Scientist: The target is a PaaI family thioesterase from Bacillus: MGGFLASAADIMMAYAISSLLSDDNGFASIDLDTTFHRPAFEGMIEIKAEVERLGRTIGYVTAELVQNDKKVASCVSSVLIQQKSIILPKEDA

The starting design is an 85-residue minibinder: SNVILYATFPFKSPEALKAAQAVFRRLDELEKAGKSFKEAIRIIYEEASSSEGVRVLEFEIREDYGVLEFRTKFGLYMRLEEEIN

A model of the two together, with the target as the first chain:
């Protein structure tokens, strides 16, 4: 993972997916691709994260990172949707 | 239901990253405990309103909409919103 931009995008993408899953499901990343379009500098980085597709088994989430109205990076991730009872020892639905 | 997340970070601020992670973990904890998104942001709003270093900019709950917008110390801005059909 390539640094601050990727980390900030990753935490936002993770919650964006998690917020749309039922309590019985979680996810695991299949891939994460970050493209750096421009160098980022001291100042403020704006990030928008949203889910592009959410199927039964596969989700696709993106983030766009902007500084001074110019795209500095973009991230895409495919995730595997899986039942939380395998991962967490909580009650099953 | 559509959830859209916006945040603004000071570049390379580990404090802002930690603050954002804490908000998202708290939301996830509340939702796993059975709270809807709207109830979760209400609880975070109440916690934020009594905390130093957090300034709430907008909070609104309706049947088909919820929003919480705030700034923290360390320069983090967040806007969390949901529309429900």
């Amino acid at each position: 993972m390539g640094g601050f931009l990727a980390s900030a995008a990753d935490i936002m993408m993770a919650y964006a997916i998690s917020s749309l899953l039922s309590d019985d499901n979680g996810f695991a990343s299949i891939d994460l691709d970050t493209t750096f379009h421009r160098p980022a500098f001291e100042g403020m980085i704006e990030i928008k994260a949203e889910v592009e597709r959410l199927g039964r088994t596969i989700g696709y989430v993106t983030a766009e990172l902007v500084q001074n109205d110019k795209k500095v990076a973009s991230c895409v991730s495919s995730v595997l949707i899986q039942q939380k009872s395998i991962i967490l020892p909580k009650e099953d639905a | 239901s559509n959830v859209i997340l916006y945040a603004t970070f000071p570049f390379k601020s580990p404090e802002a990253l930690k603050a954002a992670q804490a908000v998202f973990r708290r939301l996830d904890e509340l939702e796993k405990a059975g709270k809807s998104f709207k109830e979760a942001i209400r609880i975070i709003y109440e916690e934020a309103s009594s905390s130093e270093g957090v300034r709430v900019l907008e909070f609104e709950i309706r049947e088909d909409y919820g929003v919480l917008e705030f700034r923290t110390k360390f320069g983090l801005y967040m806007r969390l919103e949901e529309e429900i059909n």

What is the site like?

Colleague: It combines a target helix, carrying F4, I11, M12, Y15 and S19, with a strand running from M44 to V51. The binder's first strand pairs with that strand, and its first helix lies against the target helix. All structures here are computed, and so is every verdict on whether a change helps binding, harms it or leaves it alone.

Scientist: The first trial is L5E with Y6H. Binder L5 rests against target M12, Y15 and A16, and Y6 against target K48. What happens?

Colleague: The result is a much poorer predicted binder. E5 keeps its backbone bond but loses target M12 and A16, while H6 turns to target E46. A charge probably suits that greasy patch badly.

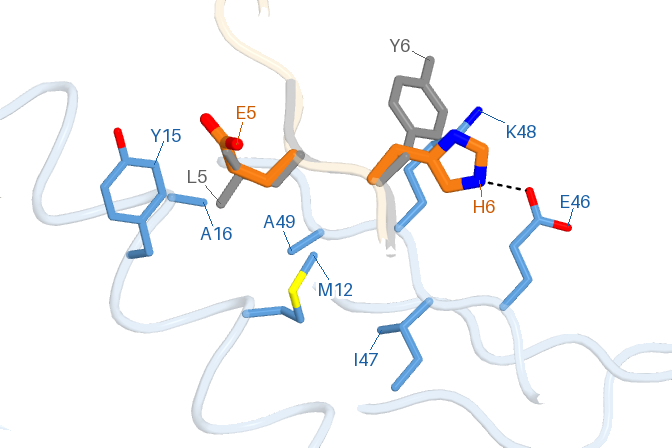
L5E and Y6H near target M12, Y15, A16 and E46, with old side chains gray, new ones orange and target residues blue. Each close-up shows one of several predicted models, with close polar atoms joined by dashes; a bond that most other predictions lack is treated as absent in the text.

Scientist: What about L5F, F24N and L27Q? Like L5, binder F24 touches target M12 and Y15, while L27 touches Y15.

Colleague: That gives a far poorer predicted binder, with no reliable placement. Making two hydrophobic helix contacts polar may be responsible, though the bulkier F5 could contribute.

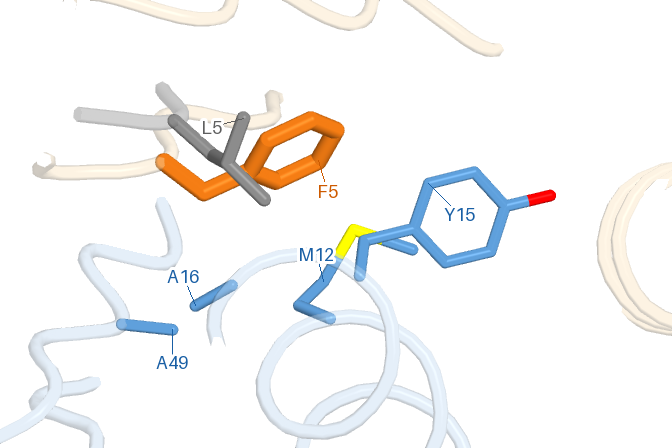
L5F with target M12, Y15 and A16.

Scientist: And F9V, L27Y and G75Y? Binder F9 nestles among target F4, A8, M12 and I47, L27 meets target Y15, and G75 grazes target M44.

Colleague: A much poorer predicted binder, whose position is uncertain. Valine may underfill the space around F9, or the tyrosines may crowd their neighbours.

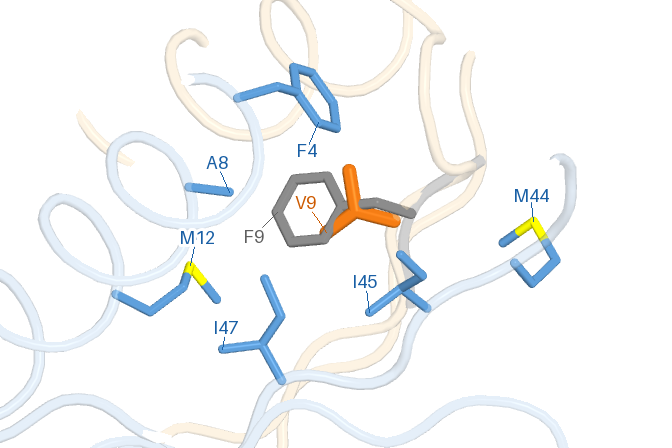
F9V with target F4, A8, M12 and I47.

Scientist: Next come F24Q and F37M. Binder F24 covers target M12 and Y15, and F37 only brushes that tyrosine.

Colleague: This is a far poorer predicted binder, and it finds no dependable fit. I suspect the loss of F24's ring, though F37 may also support the binder's fold.

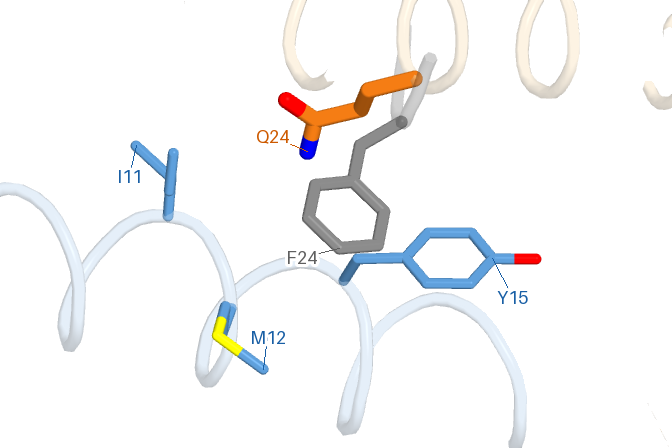
F24Q, laid onto the earlier pose, with target I11, M12 and Y15.

Scientist: Take E31Q and G75A. Binder E31 hydrogen-bonds to target Y15, and G75 is just within reach of target M44.

Colleague: The pair makes a much poorer predicted binder. Q31 bonds to target S18 and K84 instead, A75 has no lasting contact, and binder L5 loses target M12. The new bonds apparently don't make up for lost packing.

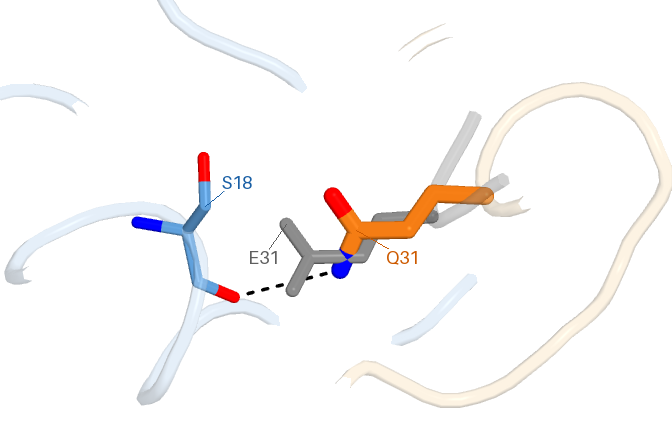
E31Q with target S18, the old binder laid onto the new pose.

Scientist: How do F9K and L27W fare? Binder F9 sits in the hydrophobic cluster around target F4 and I47, and L27 beside target Y15.

Colleague: They give a far poorer predicted binder that cannot be placed with confidence. Burying lysine is usually costly, and tryptophan may be too large.

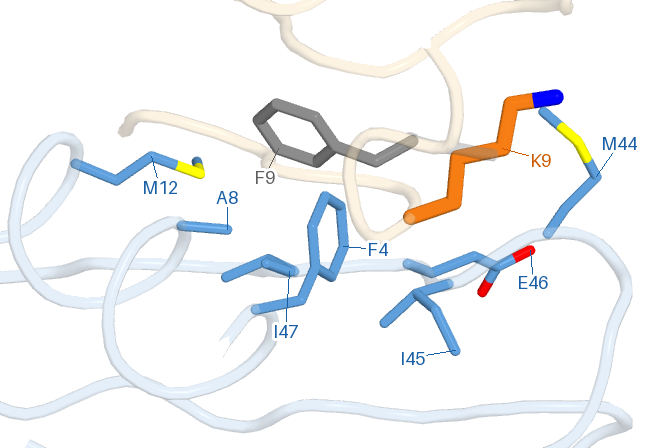
F9K, laid onto the earlier pose, with target F4, A8, M12 and I47.

Scientist: Now K12D and E31H. Binder K12 skims target F4, and E31 has its bond to target Y15.

Colleague: This is a better predicted binder, and both changes carry forward. H31 lies against target A14, Y15 and F27 and hydrogen-bonds to A14 and S18, while D12 hardly reaches target G43. Histidine's combination of a flat ring and polar atoms plausibly helps, though it isn't tested alone.

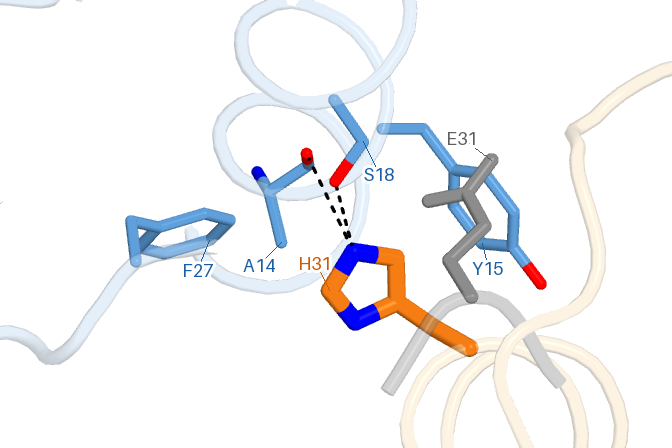
E31H with target A14, Y15, S18 and F27, the old binder laid onto the new pose.

Scientist: On that design, what about S1Y and F24V? Binder S1 grazes target L20, and F24 now spans target F4, A8, I11 and M12.

Colleague: It becomes a much poorer predicted binder. Y1 adds little, and V24 touches only target I11 and Y15. Valine is hydrophobic but probably too short to cover that surface.

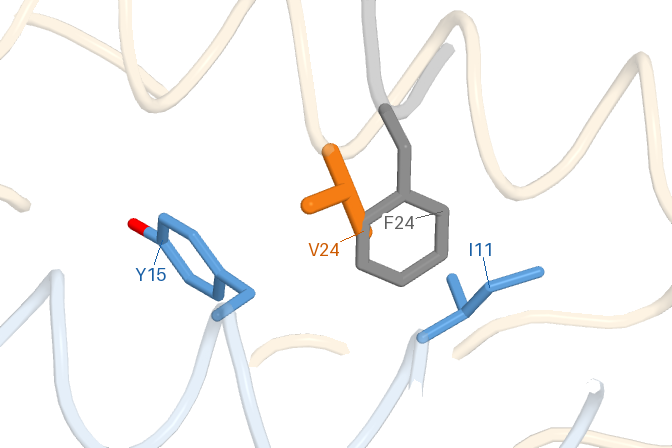
F24V with target I11 and Y15, the old binder laid onto the new pose.

Scientist: Then A7Y and F11Y. Binder A7 touches target M12 and pairs with I47. Binder F11 meets target M1, A40, F41 and I45 and bonds to the backbone of G43.

Colleague: Together they make a better predicted binder, now the best design so far. The strand pairing slides by two residues, so binder S1 pairs with target V51 and Y7 with I45. Y7 also contacts target F4, while Y11 is left against target E42. The new ring at 7 may repay what position 11 gives up.

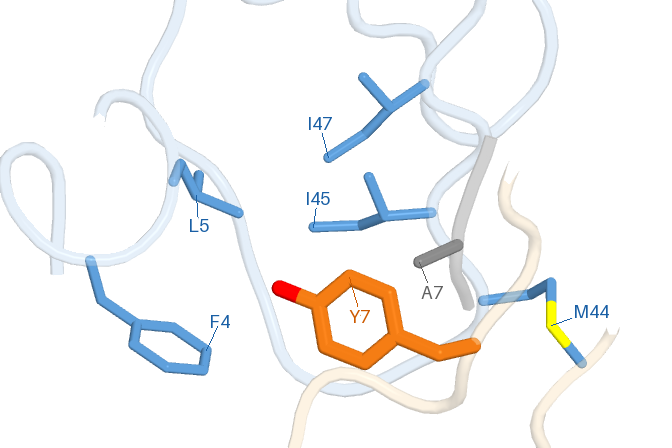
A7Y with target F4, I45 and I47, the old binder laid onto the new pose.

Scientist: What follows from Y7E and L30K? Binder Y7 leans on target F4 and I45, and L30 scarcely meets target Y15.

Colleague: A far poorer predicted binder. The pose moves, S1 loses its pairing, and both new side chains make only glancing contact. Glutamate is probably a poor substitute for a ring on this hydrophobic surface.

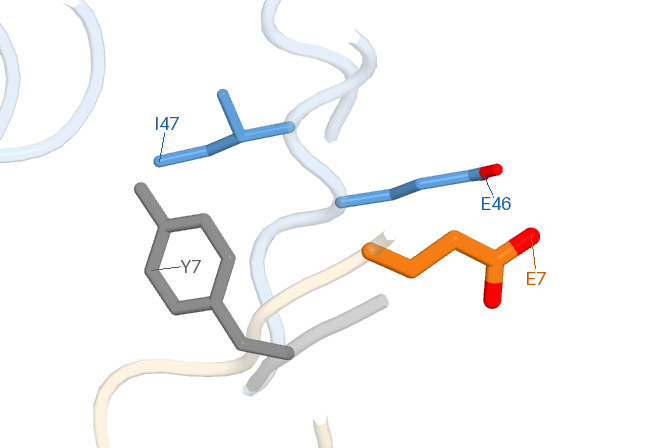
Y7E with target E46 and I47, the old binder laid onto the new pose.

Scientist: And L27Q with E82Y? Binder L27 lies against target Y15 and bonds to it through the backbone, and E82 hydrogen-bonds to target S19.

Colleague: Predicted binding is much poorer. Q27 keeps those contacts, but Y82 loses the serine bond and binder H31 loses its hold on target Y15. The weakened polar contacts may explain it.

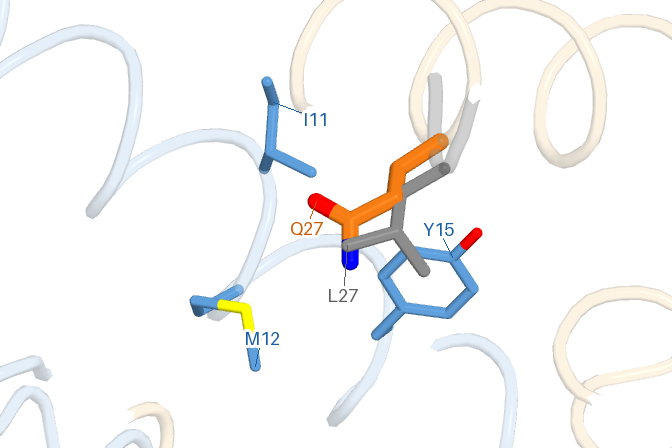
L27Q with target I11, M12 and Y15.

Scientist: Consider V3Q and L5N. Binder V3 currently touches target M12, Y15 and A16, and L5 touches target M12 and I47.

Colleague: They produce a far poorer predicted binder. The strand slides back, putting Q3 by target S19 and L20, while N5 bonds to the backbone of target M12. That bond probably cannot replace hydrophobic cover.

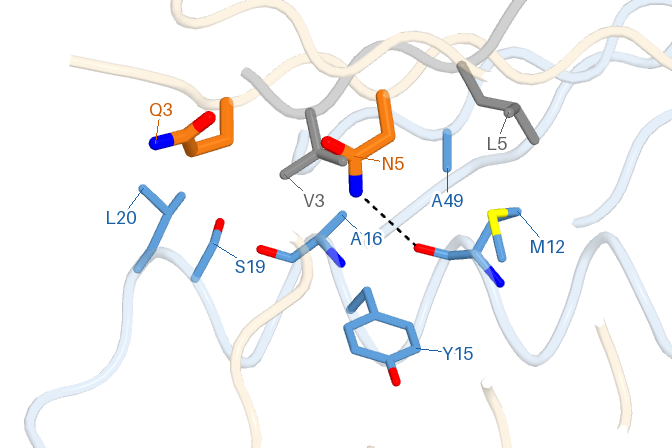
V3Q and L5N with target M12, Y15, A16, S19 and L20, the old binder laid onto the new pose.

Scientist: What of L5Q with G34Q? Binder L5 is against target M12 and I47, and G34 has no regular partner.

Colleague: Again a much poorer predicted binder, with a displaced strand. Q5 touches target A16 but not M12, and Q34 reaches target K84. Like the earlier variants, this suggests position 5 should stay nonpolar.

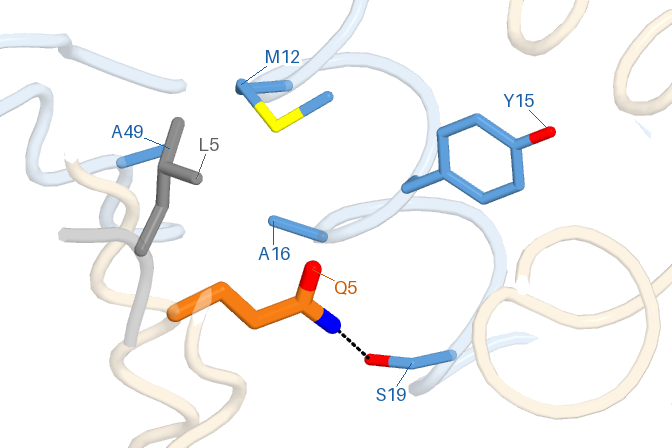
L5Q with target M12, Y15 and A16, the old binder laid onto the new pose.

Scientist: Next, Q21M and L27V. Binder Q21 touches target F4, and L27 target Y15.

Colleague: This one is a poorer predicted binder. Both contacts survive and V27 adds target I11, although binder F9 loses target L5. The contacts offer no clear explanation.

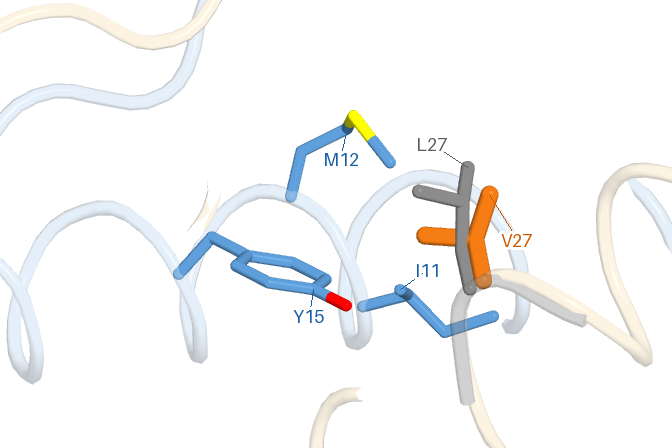
L27V with target I11, M12 and Y15.

Scientist: How about L5M, Y11I and Q21E? Binder L5 meets target M12 and I47, Y11 meets target E42, and Q21 meets target F4.

Colleague: These yield a better predicted binder, and all three are kept. The strand returns to its original pairing. M5 covers target M12, Y15 and A16, I11 tucks against target M1, F41 and I45 and bonds to G43, and E21 stays on target F4. Hydrophobic anchors at both 5 and 11 likely help, but the credit can't be divided.

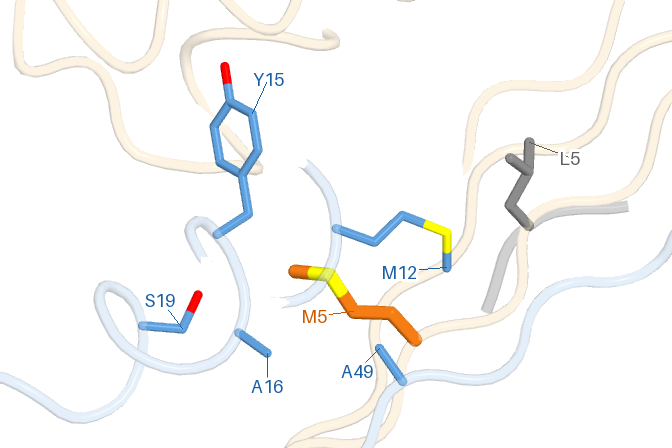
L5M with target M12, Y15 and A16, the old binder laid onto the new pose.

Scientist: From there, Y7A, A40S and D64N? Binder Y7 touches target M12 and pairs with I47, A40 touches target Y15, and D64 has no stable contact.

Colleague: The outcome is a poorer predicted binder. A7 keeps the same partners, S40 adds a bond to target Y15, and N64 stays clear, but binder M5 loses target A16. Removing the ring may loosen the packing.

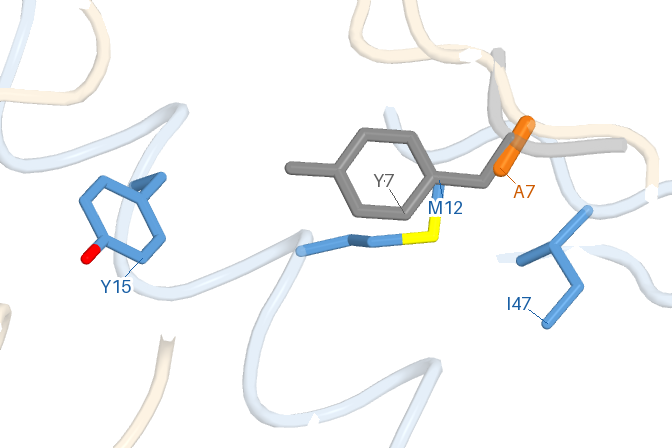
Y7A with target M12, Y15 and I47.

Scientist: And P10N with R25K? Binder P10 rests on target M44, while R25 has no consistent partner.

Colleague: Predicted binding is about the same, so the best design so far stands. N10 still touches target M44 and K25 stays free, suggesting some tolerance at both positions.

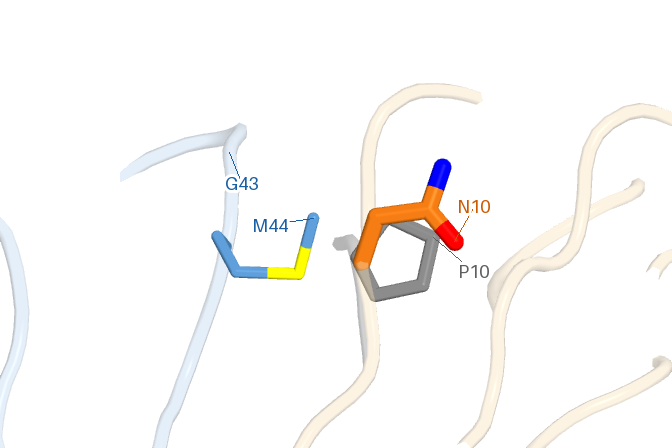
P10N with target G43 and M44.

Scientist: What do I11R and E21D do? Binder I11 sits among target M1, F41 and I45, and E21 against target F4.

Colleague: They make a far poorer predicted binder. The pose shifts, R11 moves to target E42 without the G43 bond, and D21 nearly loses target F4. Tyrosine at 11 also left that pocket, but in a design that improved, so the charge or the shorter D21 may add to the cost.

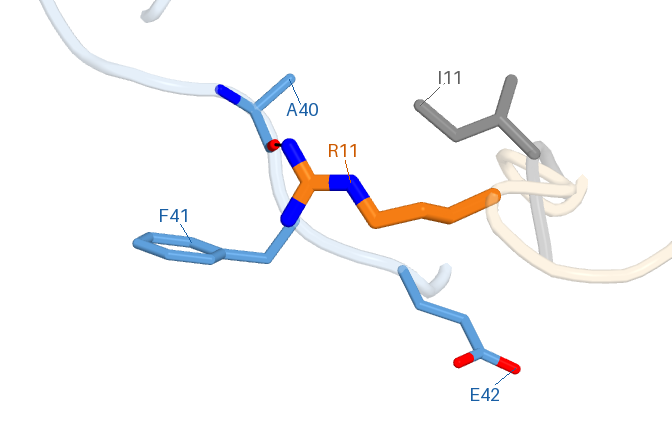
I11R with target A40, F41 and E42, the old binder laid onto the new pose.

Scientist: Then F37Y and E82S? Binder F37 now contacts target Y15, and E82 bonds to target S19.

Colleague: That is a poorer predicted binder. Y37 adds target M12, but S82 loses the bond and binder V3 no longer pairs with target V51. Serine is probably too short to reach.

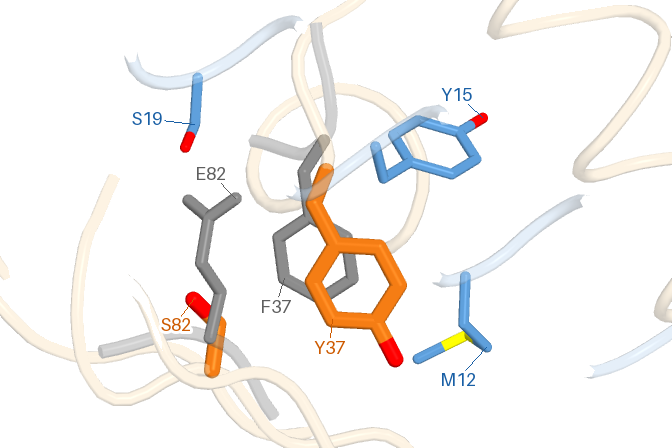
F37Y and E82S with target M12, Y15 and S19.

Scientist: So which design is best overall?

Colleague: The one carrying L5M, A7Y, F11I, K12D, Q21E and E31H. It is a far better predicted binder than the start, with a confidently modelled interface: SNVIMYYTFPIDSPEALKAAEAVFRRLDELHKAGKSFKEAIRIIYEEASSSEGVRVLEFEIREDYGVLEFRTKFGLYMRLEEEIN

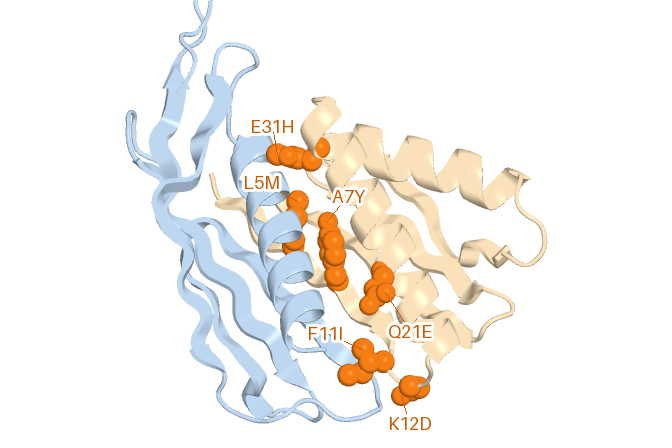
The final complex, with the target pale blue, the binder pale orange and side chains that differ from the start as orange spheres.

Scientist: What does this target want from a binder?

Colleague: The predictions favor a strand paired along target G43 to V51, with hydrophobic side chains covering the neighbouring helix. In the binder, that means valine at 3, methionine or leucine at 5, rings at 7 and 9, and isoleucine at 11. On the binder's helix, they favor phenylalanine at 24, leucine at 27 and histidine at 31, around target I11, Y15 and S18. Glutamate at 82 supplies a bond to target S19.

Avoid polar or charged side chains at 3, 5, 7, 9 and 24, arginine at 11, smaller residues at 9 and 24, and large rings at 27. Since every trial combines changes, these preferences are inferred from patterns across the variants.